Q: The target is a YdhG-like domain-containing protein from an unclassified Chloroflexota bacterium: MPTPASVEEYIAALPEAQRGPLQQLRAAVVGAAPEATEVITYQMPGLRLDDRFLVSYAAYRRHYSLFPASDAVVETLGDEVRPYLAGRGTIRFPADRPIPVDLVRRIVEVRLREHAAHGRRR

The starting nanobody, numbered sequentially, is: QVQLVESGGGSVQAGGSLRLSCAASGKTDSLAIMGWFRQAPGKEREGVAALWGDGSITYYADSVKGRFTVSLDNAKNTVYLQMNSLKPEDTALYYCAAKRPPGADVLAASEYDYWGQGTQVTVSA

Structure prediction before any mutation:
Amino acid sequence: MPTPASVEEYIAALPEAQRGPLQQLRAAVVGAAPEATEVITYQMPGLRLDDRFLVSYAAYRRHYSLFPASDAVVETLGDEVRPYLAGRGTIRFPADRPIPVDLVRRIVEVRLREHAAHGRRR
Amino acid sequence: QVQLVESGGGSVQAGGSLRLSCAASGKTDSLAIMGWFRQAPGKEREGVAALWGDGSITYYADSVKGRFTVSLDNAKNTVYLQMNSLKPEDTALYYCAAKRPPGADVLAASEYDYWGQGTQVTVSA
């Protein structure tokens, strides 16, 4: 598939039923990191902050994914995020129920703290 | 096309250290995950360590956490695996691998599209 030119183009190409939920996921992600830049990376929507990867997310047939489930995310959020972990590094939200937008915001907040700590070290 | 070339393998006594390198060339700007895998004689290939494309996020198998460090030199398109406190159980053929889109599990070998030839690590008691 061709890489979309923008997040808007990505969403416009989705099946209609997925557009609303993906816009809600996008809004939660962007709202939690207002200084980050929206990009297309790895053929999917994402955010970069200080020219470094922060998060990415995508719609699939039966779920929405949020990347990454880093060790910091898993350890900080614990049992709250565990039901959504799908192997090492991936968070999945089932398409048959609402995306937990408050959890999404907290995941991004953990990523922001992790990102700030690593940016100062190197 | 992406090509991966490992180096840095060798023999060392238990407690020693080695640093593996994986030089990536070709169309590397689209790679999401790069990882290290190993296969000991008579065992299945297992994930050891992986990193997200810019090197900011890393993952480790439990058996190596605290002892191994994966890192990236973006300027050289080279991924490193620093292996400290080596044990005889770490003896294996080590492979570098890469994949383009994120999948479900960054340490699952079946999700990786590109593989190097492997470099042997032998740890003596």

A: All structures and binding changes here are computed predictions, not measurements.

Q: In the binder, Ile57 of CDR2 lies against target Phe53, Pro68, Ser70 and Arg111, and Arg100 of CDR3 hydrogen-bonds to target Gln43. How does Ile57Asn/Arg100Thr fare against the starting parent?

A: It is predicted to fare far worse, with no reliable binding mode. Making a greasy contact polar or losing the hydrogen bond could each be responsible.

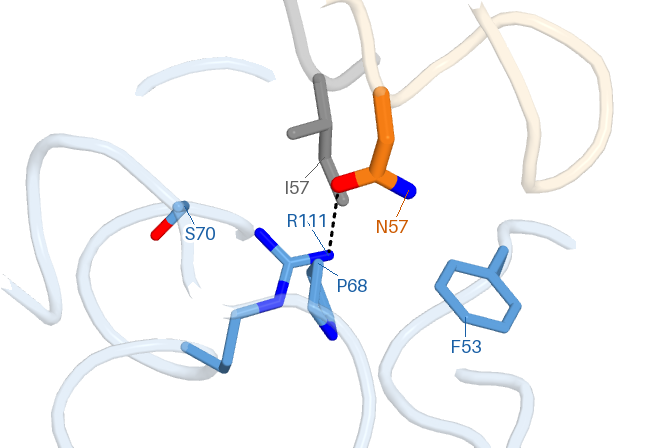
Ile57Asn near target Phe53, Pro68, Ser70 and Arg111, with the old side chain gray, the new one orange and target residues blue. Dashes in these pictures mark polar contacts in a single prediction; only those that persist from model to model count as bonds in the text.

Q: Binder Gly53 grazes target Tyr42, Pro102 sits against target Tyr42, Met44 and Phe67, and Val106 touches target Arg88 and pairs with its backbone. Is Gly53Ala/Pro102Ala/Val106Tyr a predicted improvement?

A: No, a large step backward, and the complex is uncertain. Alanine may cover the hydrophobic patch less well than proline, but no single mutation can be blamed.

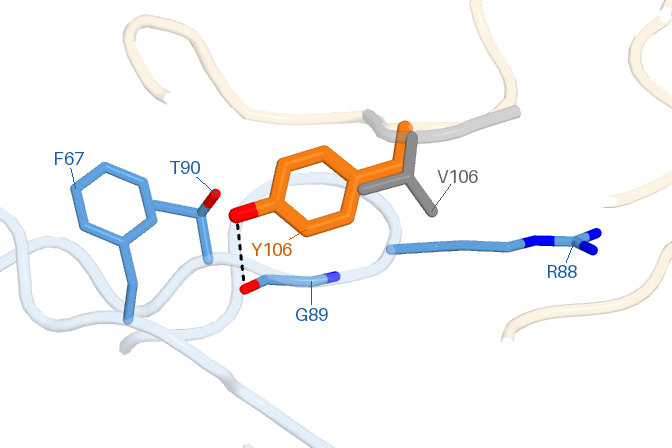
Val106Tyr near target Phe67, Arg88, Gly89 and Thr90.

Q: Binder Ser56 brushes target His118, Ala104 makes backbone hydrogen bonds with target Arg88 and Thr90, and Asp105 rests on target Gly87 and Arg88. Is Ser56Asp/Ala104Leu/Asp105Glu modelled as a stronger binder or a weaker one?

A: A weaker one. Asp56 gains a salt bridge to target Arg111 and a backbone bond to His118, and Glu105 bonds to the Arg88 backbone. However, Leu104 trades its hydrogen bonds for contact with target Ala86 and Arg92, and binder Trp52 shifts from target Phe53 to Gly89. Those losses may outweigh the gains.

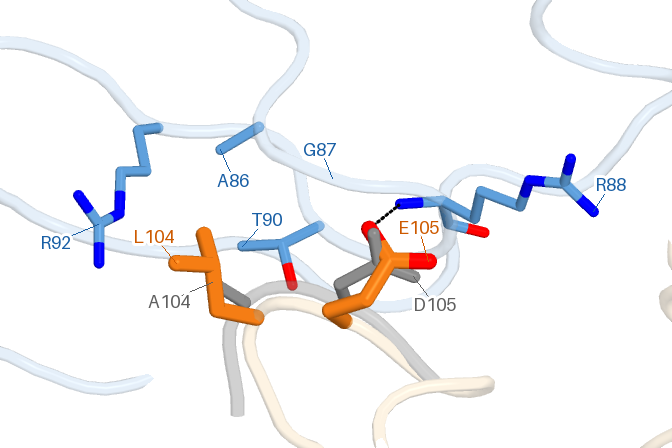
Ala104Leu/Asp105Glu near target Ala86, Gly87, Arg88, Thr90 and Arg92.

Q: Binder Val106 meets target Arg88 through both packing and backbone. Does Val106Glu cost any predicted binding?

A: Yes, binding is lost. The backbone bond survives, but the packing goes and no salt bridge appears. This spot seems to prefer a nonpolar side chain to an opposite charge.

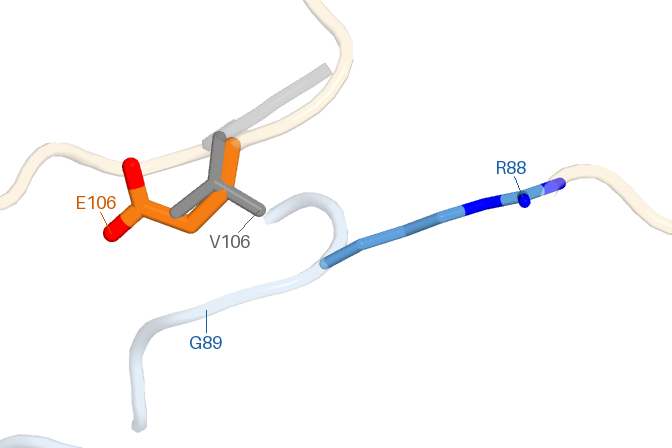
Val106Glu near target Arg88 and Gly89.

Q: Binder Arg100 bonds to target Gln43, Pro102 covers target Tyr42, Met44 and Phe67, and Ala104 bonds to target Arg88 and Thr90. What would you expect from Arg100Ser/Pro102Phe/Ala104Trp?

A: Expect much weaker binding. Ser100 holds no lasting contact, and Phe102 leaves the patch, only skimming target Tyr60. Trp104 reaches target Ala86 and keeps the Arg88 bond but loses Thr90. Together, the bulky rings may not fit this part of CDR3.

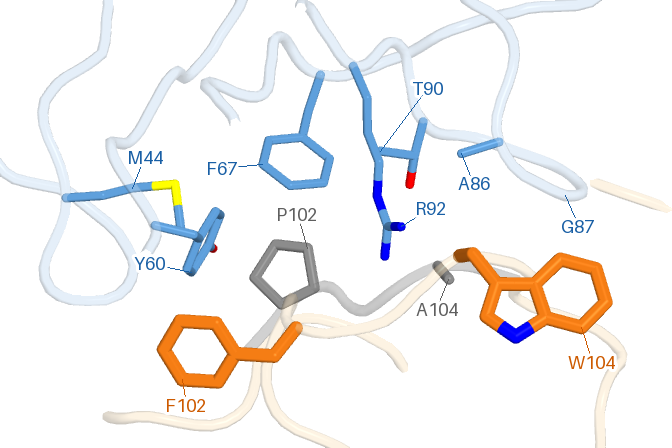
Ala104Trp/Pro102Phe near target Met44, Tyr60, Phe67, Ala86 and Thr90.

Q: Binder Leu31, in CDR1, and Gly53 lightly touch target Tyr42, while Trp52 lies against target Tyr42, Phe53, Phe67 and Pro68. How does Leu31Asp/Trp52His/Gly53His compare with the parent?

A: It is predicted to fare worse. Asp31 and His52 hydrogen-bond to target Tyr42, Asp31 also to Thr41, and binder Asp62 forms a salt bridge with target Arg88. But His52 leaves target Phe67 and Pro68, His53 holds nothing, and binder Ala32 and Pro102 lose target Tyr42 and Met44, respectively. Polar gains apparently fail to repay lost hydrophobic contact.

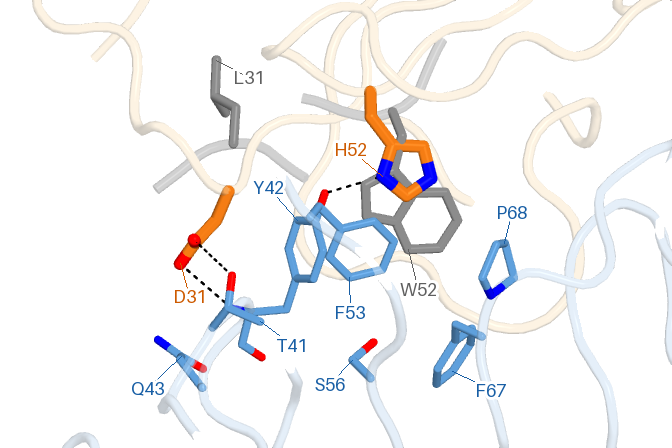
Trp52His/Leu31Asp near target Thr41, Tyr42, Phe53, Phe67 and Pro68.

Q: Binder Leu107, in CDR3, leans on target Arg88. Is Leu107Asn predicted to improve on the parent?

A: No, it is a large step backward. Asn107 still touches Arg88, but binder Asp105 loses that contact, Trp52 loses target Tyr42, and binder Lys65 comes near the like-charged Arg88. A polar residue here may unsettle the loop.

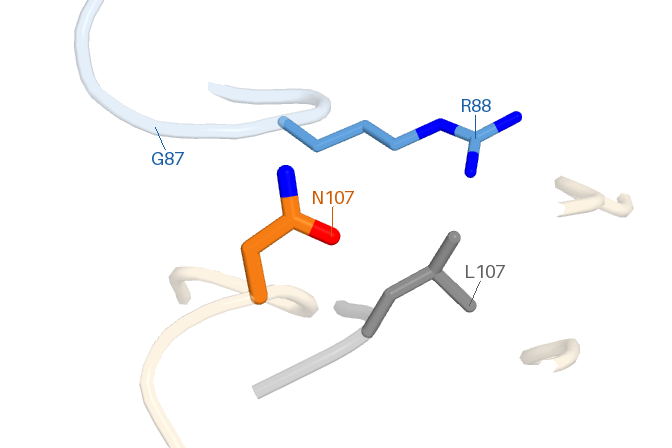
Leu107Asn near target Gly87 and Arg88.

Q: Binder Gly53 makes only glancing contact with target Tyr42. Is Gly53Phe computed to be stronger or weaker?

A: Weaker. The new ring finds no stable partner. The contacts explain little, though CDR2 may need glycine's small size or flexibility.

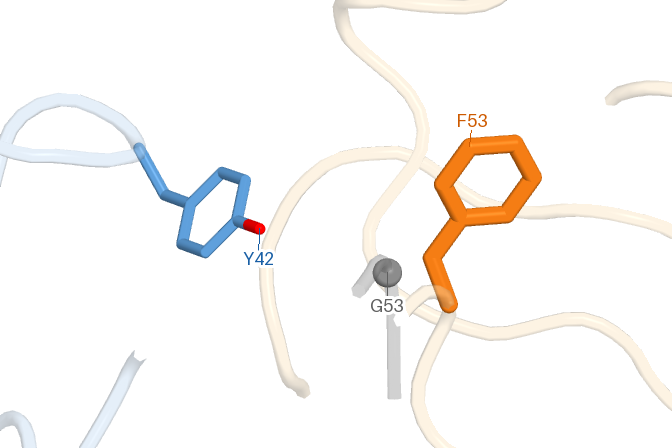
Gly53Phe near target Tyr42.

Q: Binder Asp29 has no lasting target contact, and Val106 lies along target Arg88. Does Asp29Leu/Val106Ile cost anything?

A: No cost; predicted binding holds about level, and the parent stays. Leu29 remains unengaged, while Ile106 keeps valine's packing and backbone bond, probably because it is similarly branched and nonpolar. New backbone bonds from binder Gly53 to target Tyr42 and Ala104 to target Gly87 bring no clear benefit.

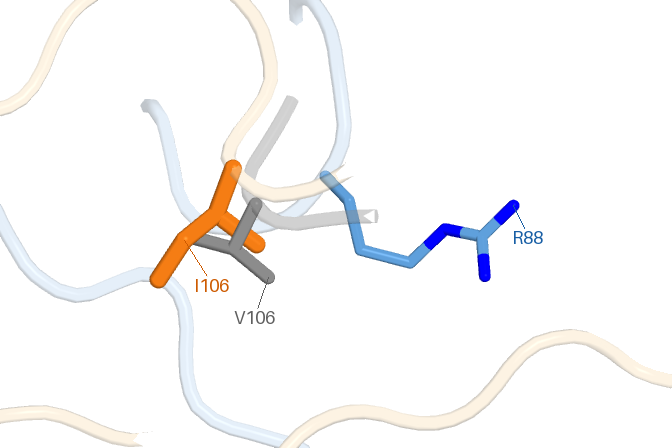
Val106Ile near target Arg88.

Q: The backbones of binder Gly103 and Ala104 bond to target Thr90, and those of Ala104 and Val106 to target Arg88. What would you expect from Gly103Val/Ala104Trp/Val106Glu?

A: Expect far weaker binding, with no dependable pose. Val106Glu is already unfavorable alone, and added bulk may keep the backbones apart.

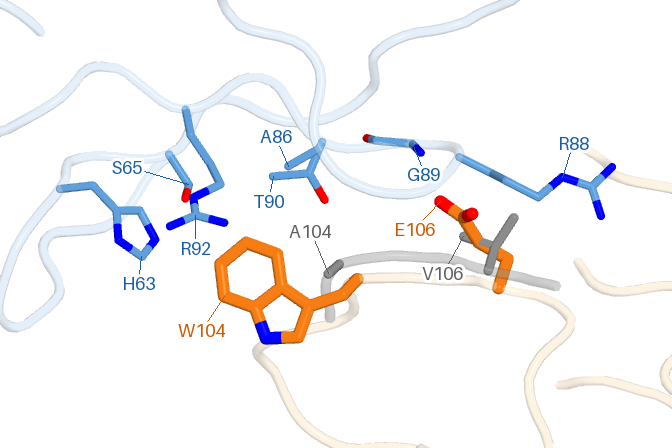
Ala104Trp/Val106Glu near target Ala86, Arg88, Gly89, Thr90 and Arg92.

Q: Binder Leu107 rests against target Arg88. How does Leu107Phe fare?

A: It is predicted to fare better and becomes the parent. Phe107 only grazes Arg88 in this model, so direct contact doesn't explain the gain. The ring might support the loop's shape.

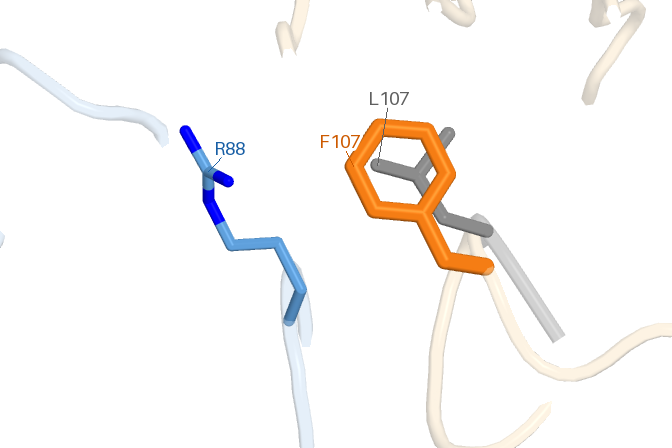
Leu107Phe near target Arg88.

Q: In this parent, binder Ile57 contacts target Pro68 and Ser70. Is Ile57Gln a predicted improvement?

A: No, a major step backward, without a trustworthy complex. As with the variant containing asparagine, a polar amide probably suits the surface around Pro68 poorly.

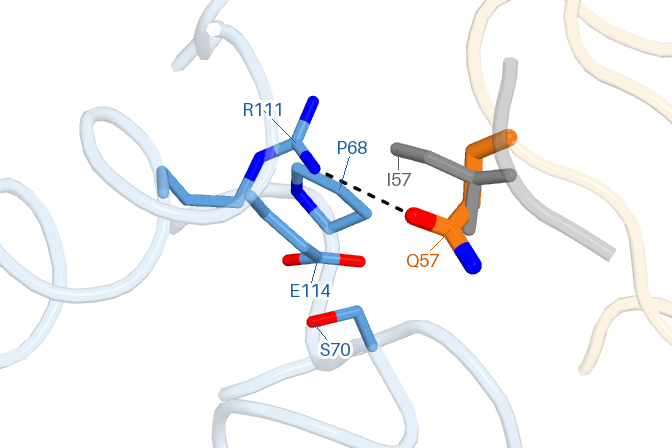
Ile57Gln near target Pro68, Ser70, Arg111 and Glu114.

Q: Binder Tyr59, in CDR2, lies over target Arg88 and Gly89. Is Tyr59Asp modelled as stronger or weaker?

A: Much weaker, and no convincing pose emerges. Aspartate probably cannot replace the ring's broad surface, and nearby target Asp71 might repel it.

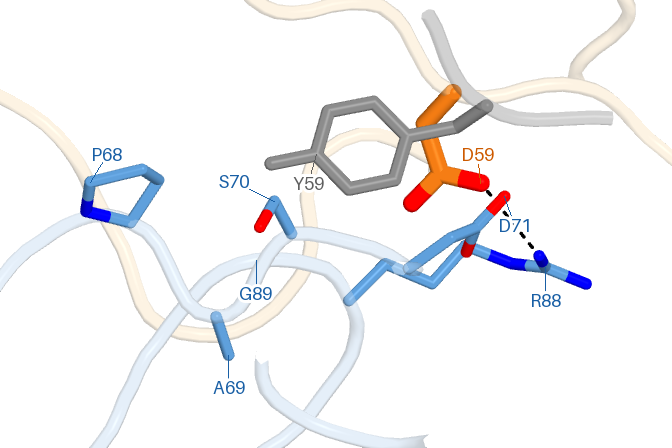
Tyr59Asp near target Ala69, Ser70, Asp71, Arg88 and Gly89.

Q: Binder Ile57 touches target Pro68 and Ser70, and the Ala104 backbone bonds to target Thr90. Does Ile57Val/Ala104Pro cost any binding?

A: No, it gains predicted binding, and both mutations enter the parent. Val57 touches Ser70, and Pro104 keeps the Thr90 bond, although binder Gly103 loses its own. Binder Trp52 reaches target Gly89, while Asp54 and Tyr59 bond to the backbones of target Phe53 and Ala69, respectively. Proline may stiffen CDR3 and valine may let CDR2 settle, but their effects cannot be separated.

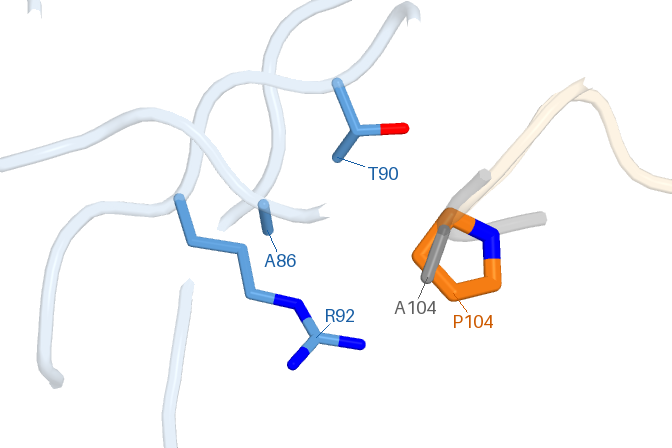
Ala104Pro near target Ala86, Thr90 and Arg92.

Q: Binder Asp105 now contacts target Gly87 and Arg88 and hydrogen-bonds to the Arg88 backbone. What would you expect from Asp105Leu?

A: Expect much weaker binding. Leu105 retains only Gly87, binder Val106 loses its backbone bond to Arg88, and Trp52 leaves target Gly89. Binder residues 102 to 104 pick up contacts with target Tyr42, Thr90 and Arg92, but these seem not to compensate. Aspartate probably anchors the loop with a bond leucine's side chain cannot make.

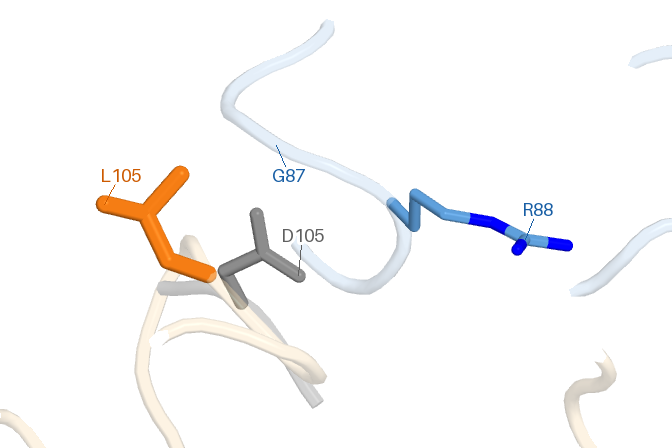
Asp105Leu near target Gly87 and Arg88.

Q: Binder Trp52 touches target Phe53, Phe67, Pro68 and Gly89. Tyr59 touches target Ser70, Arg88 and Gly89 and bonds to Ala69, while Pro101 has no steady partner. How does Trp52Phe/Tyr59Phe/Pro101Gln fare?

A: It is predicted to fare better, and all three mutations are carried forward. Both phenylalanines preserve most of the packing, though Phe52 gives up Gly89 and Phe59 the Ala69 bond. Gln101 hydrogen-bonds to target Gln43 and contacts Met44, and binder Pro102 regains target Tyr42. These additions plausibly help, but no mutation is isolated.

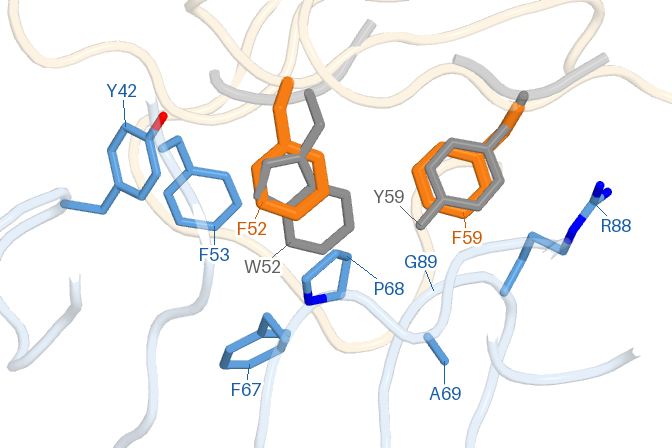
Tyr59Phe/Trp52Phe near target Phe53, Phe67, Pro68, Ala69, Arg88 and Gly89.

Q: Binder Asp105 touches target Gly87 and bonds to the Arg88 backbone, and Phe107 now rests on Arg88. Is Asp105Pro/Phe107Ile predicted to be an improvement?

A: No, a large step backward, with the binding mode unresolved. Proline removes the carboxylate and constrains the backbone, while isoleucine removes a favored ring. Either could be responsible.

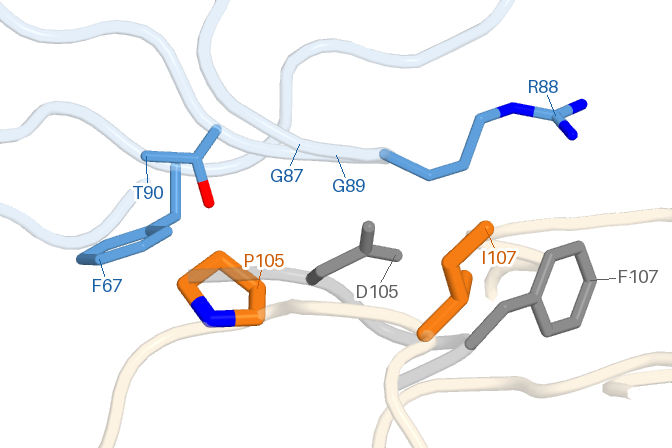
Asp105Pro/Phe107Ile overlaid on the parent's pose, near target Phe67, Gly87, Arg88, Gly89 and Thr90.

Q: Which design comes out best overall?

A: The one carrying Trp52Phe/Ile57Val/Tyr59Phe/Pro101Gln/Ala104Pro/Leu107Phe, which has a confidently modelled interface and is predicted to bind far better than the start: QVQLVESGGGSVQAGGSLRLSCAASGKTDSLAIMGWFRQAPGKEREGVAALFGDGSVTFYADSVKGRFTVSLDNAKNTVYLQMNSLKPEDTALYYCAAKRQPGPDVFAASEYDYWGQGTQVTVSA

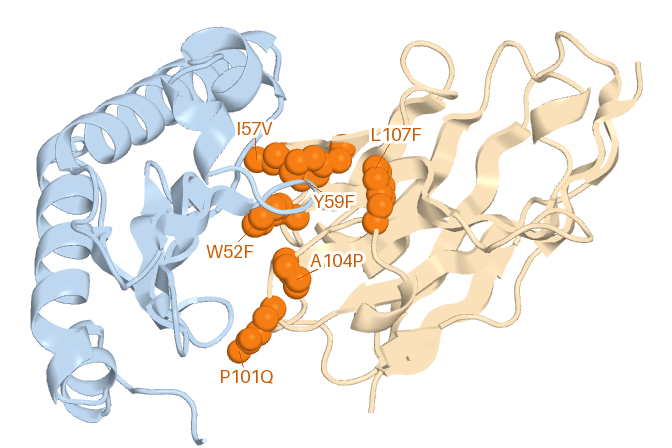
The final complex, with the target pale blue, the binder pale orange and side chains that differ from the start as orange spheres.

Q: What does this target want from a binder?

A: The predictions favor nonpolar cover for target Tyr42, Met44, Phe53, Phe67 and Pro68, supplied by binder Ala32, Phe52, Pro102 and a branched residue such as Val57. At the edges, binder Gln101 bonds to target Gln43, and Lys65 forms a salt bridge with target Asp71.

They also favor a close fit along the target loop from Gly87 into Thr90. That means an aromatic ring at binder position 59, a compact residue such as proline at 104, aspartate at 105 for the Arg88 backbone, valine or isoleucine at 106, and phenylalanine at 107.

They disfavor polar replacements at binder positions 57, 59, 106 and 107, a large ring at 53, losing Asp105 and, on evidence from combined mutations only, bulk at 102 to 104. Target Arg88 appears to reward packing and backbone hydrogen bonds more than added negative charge.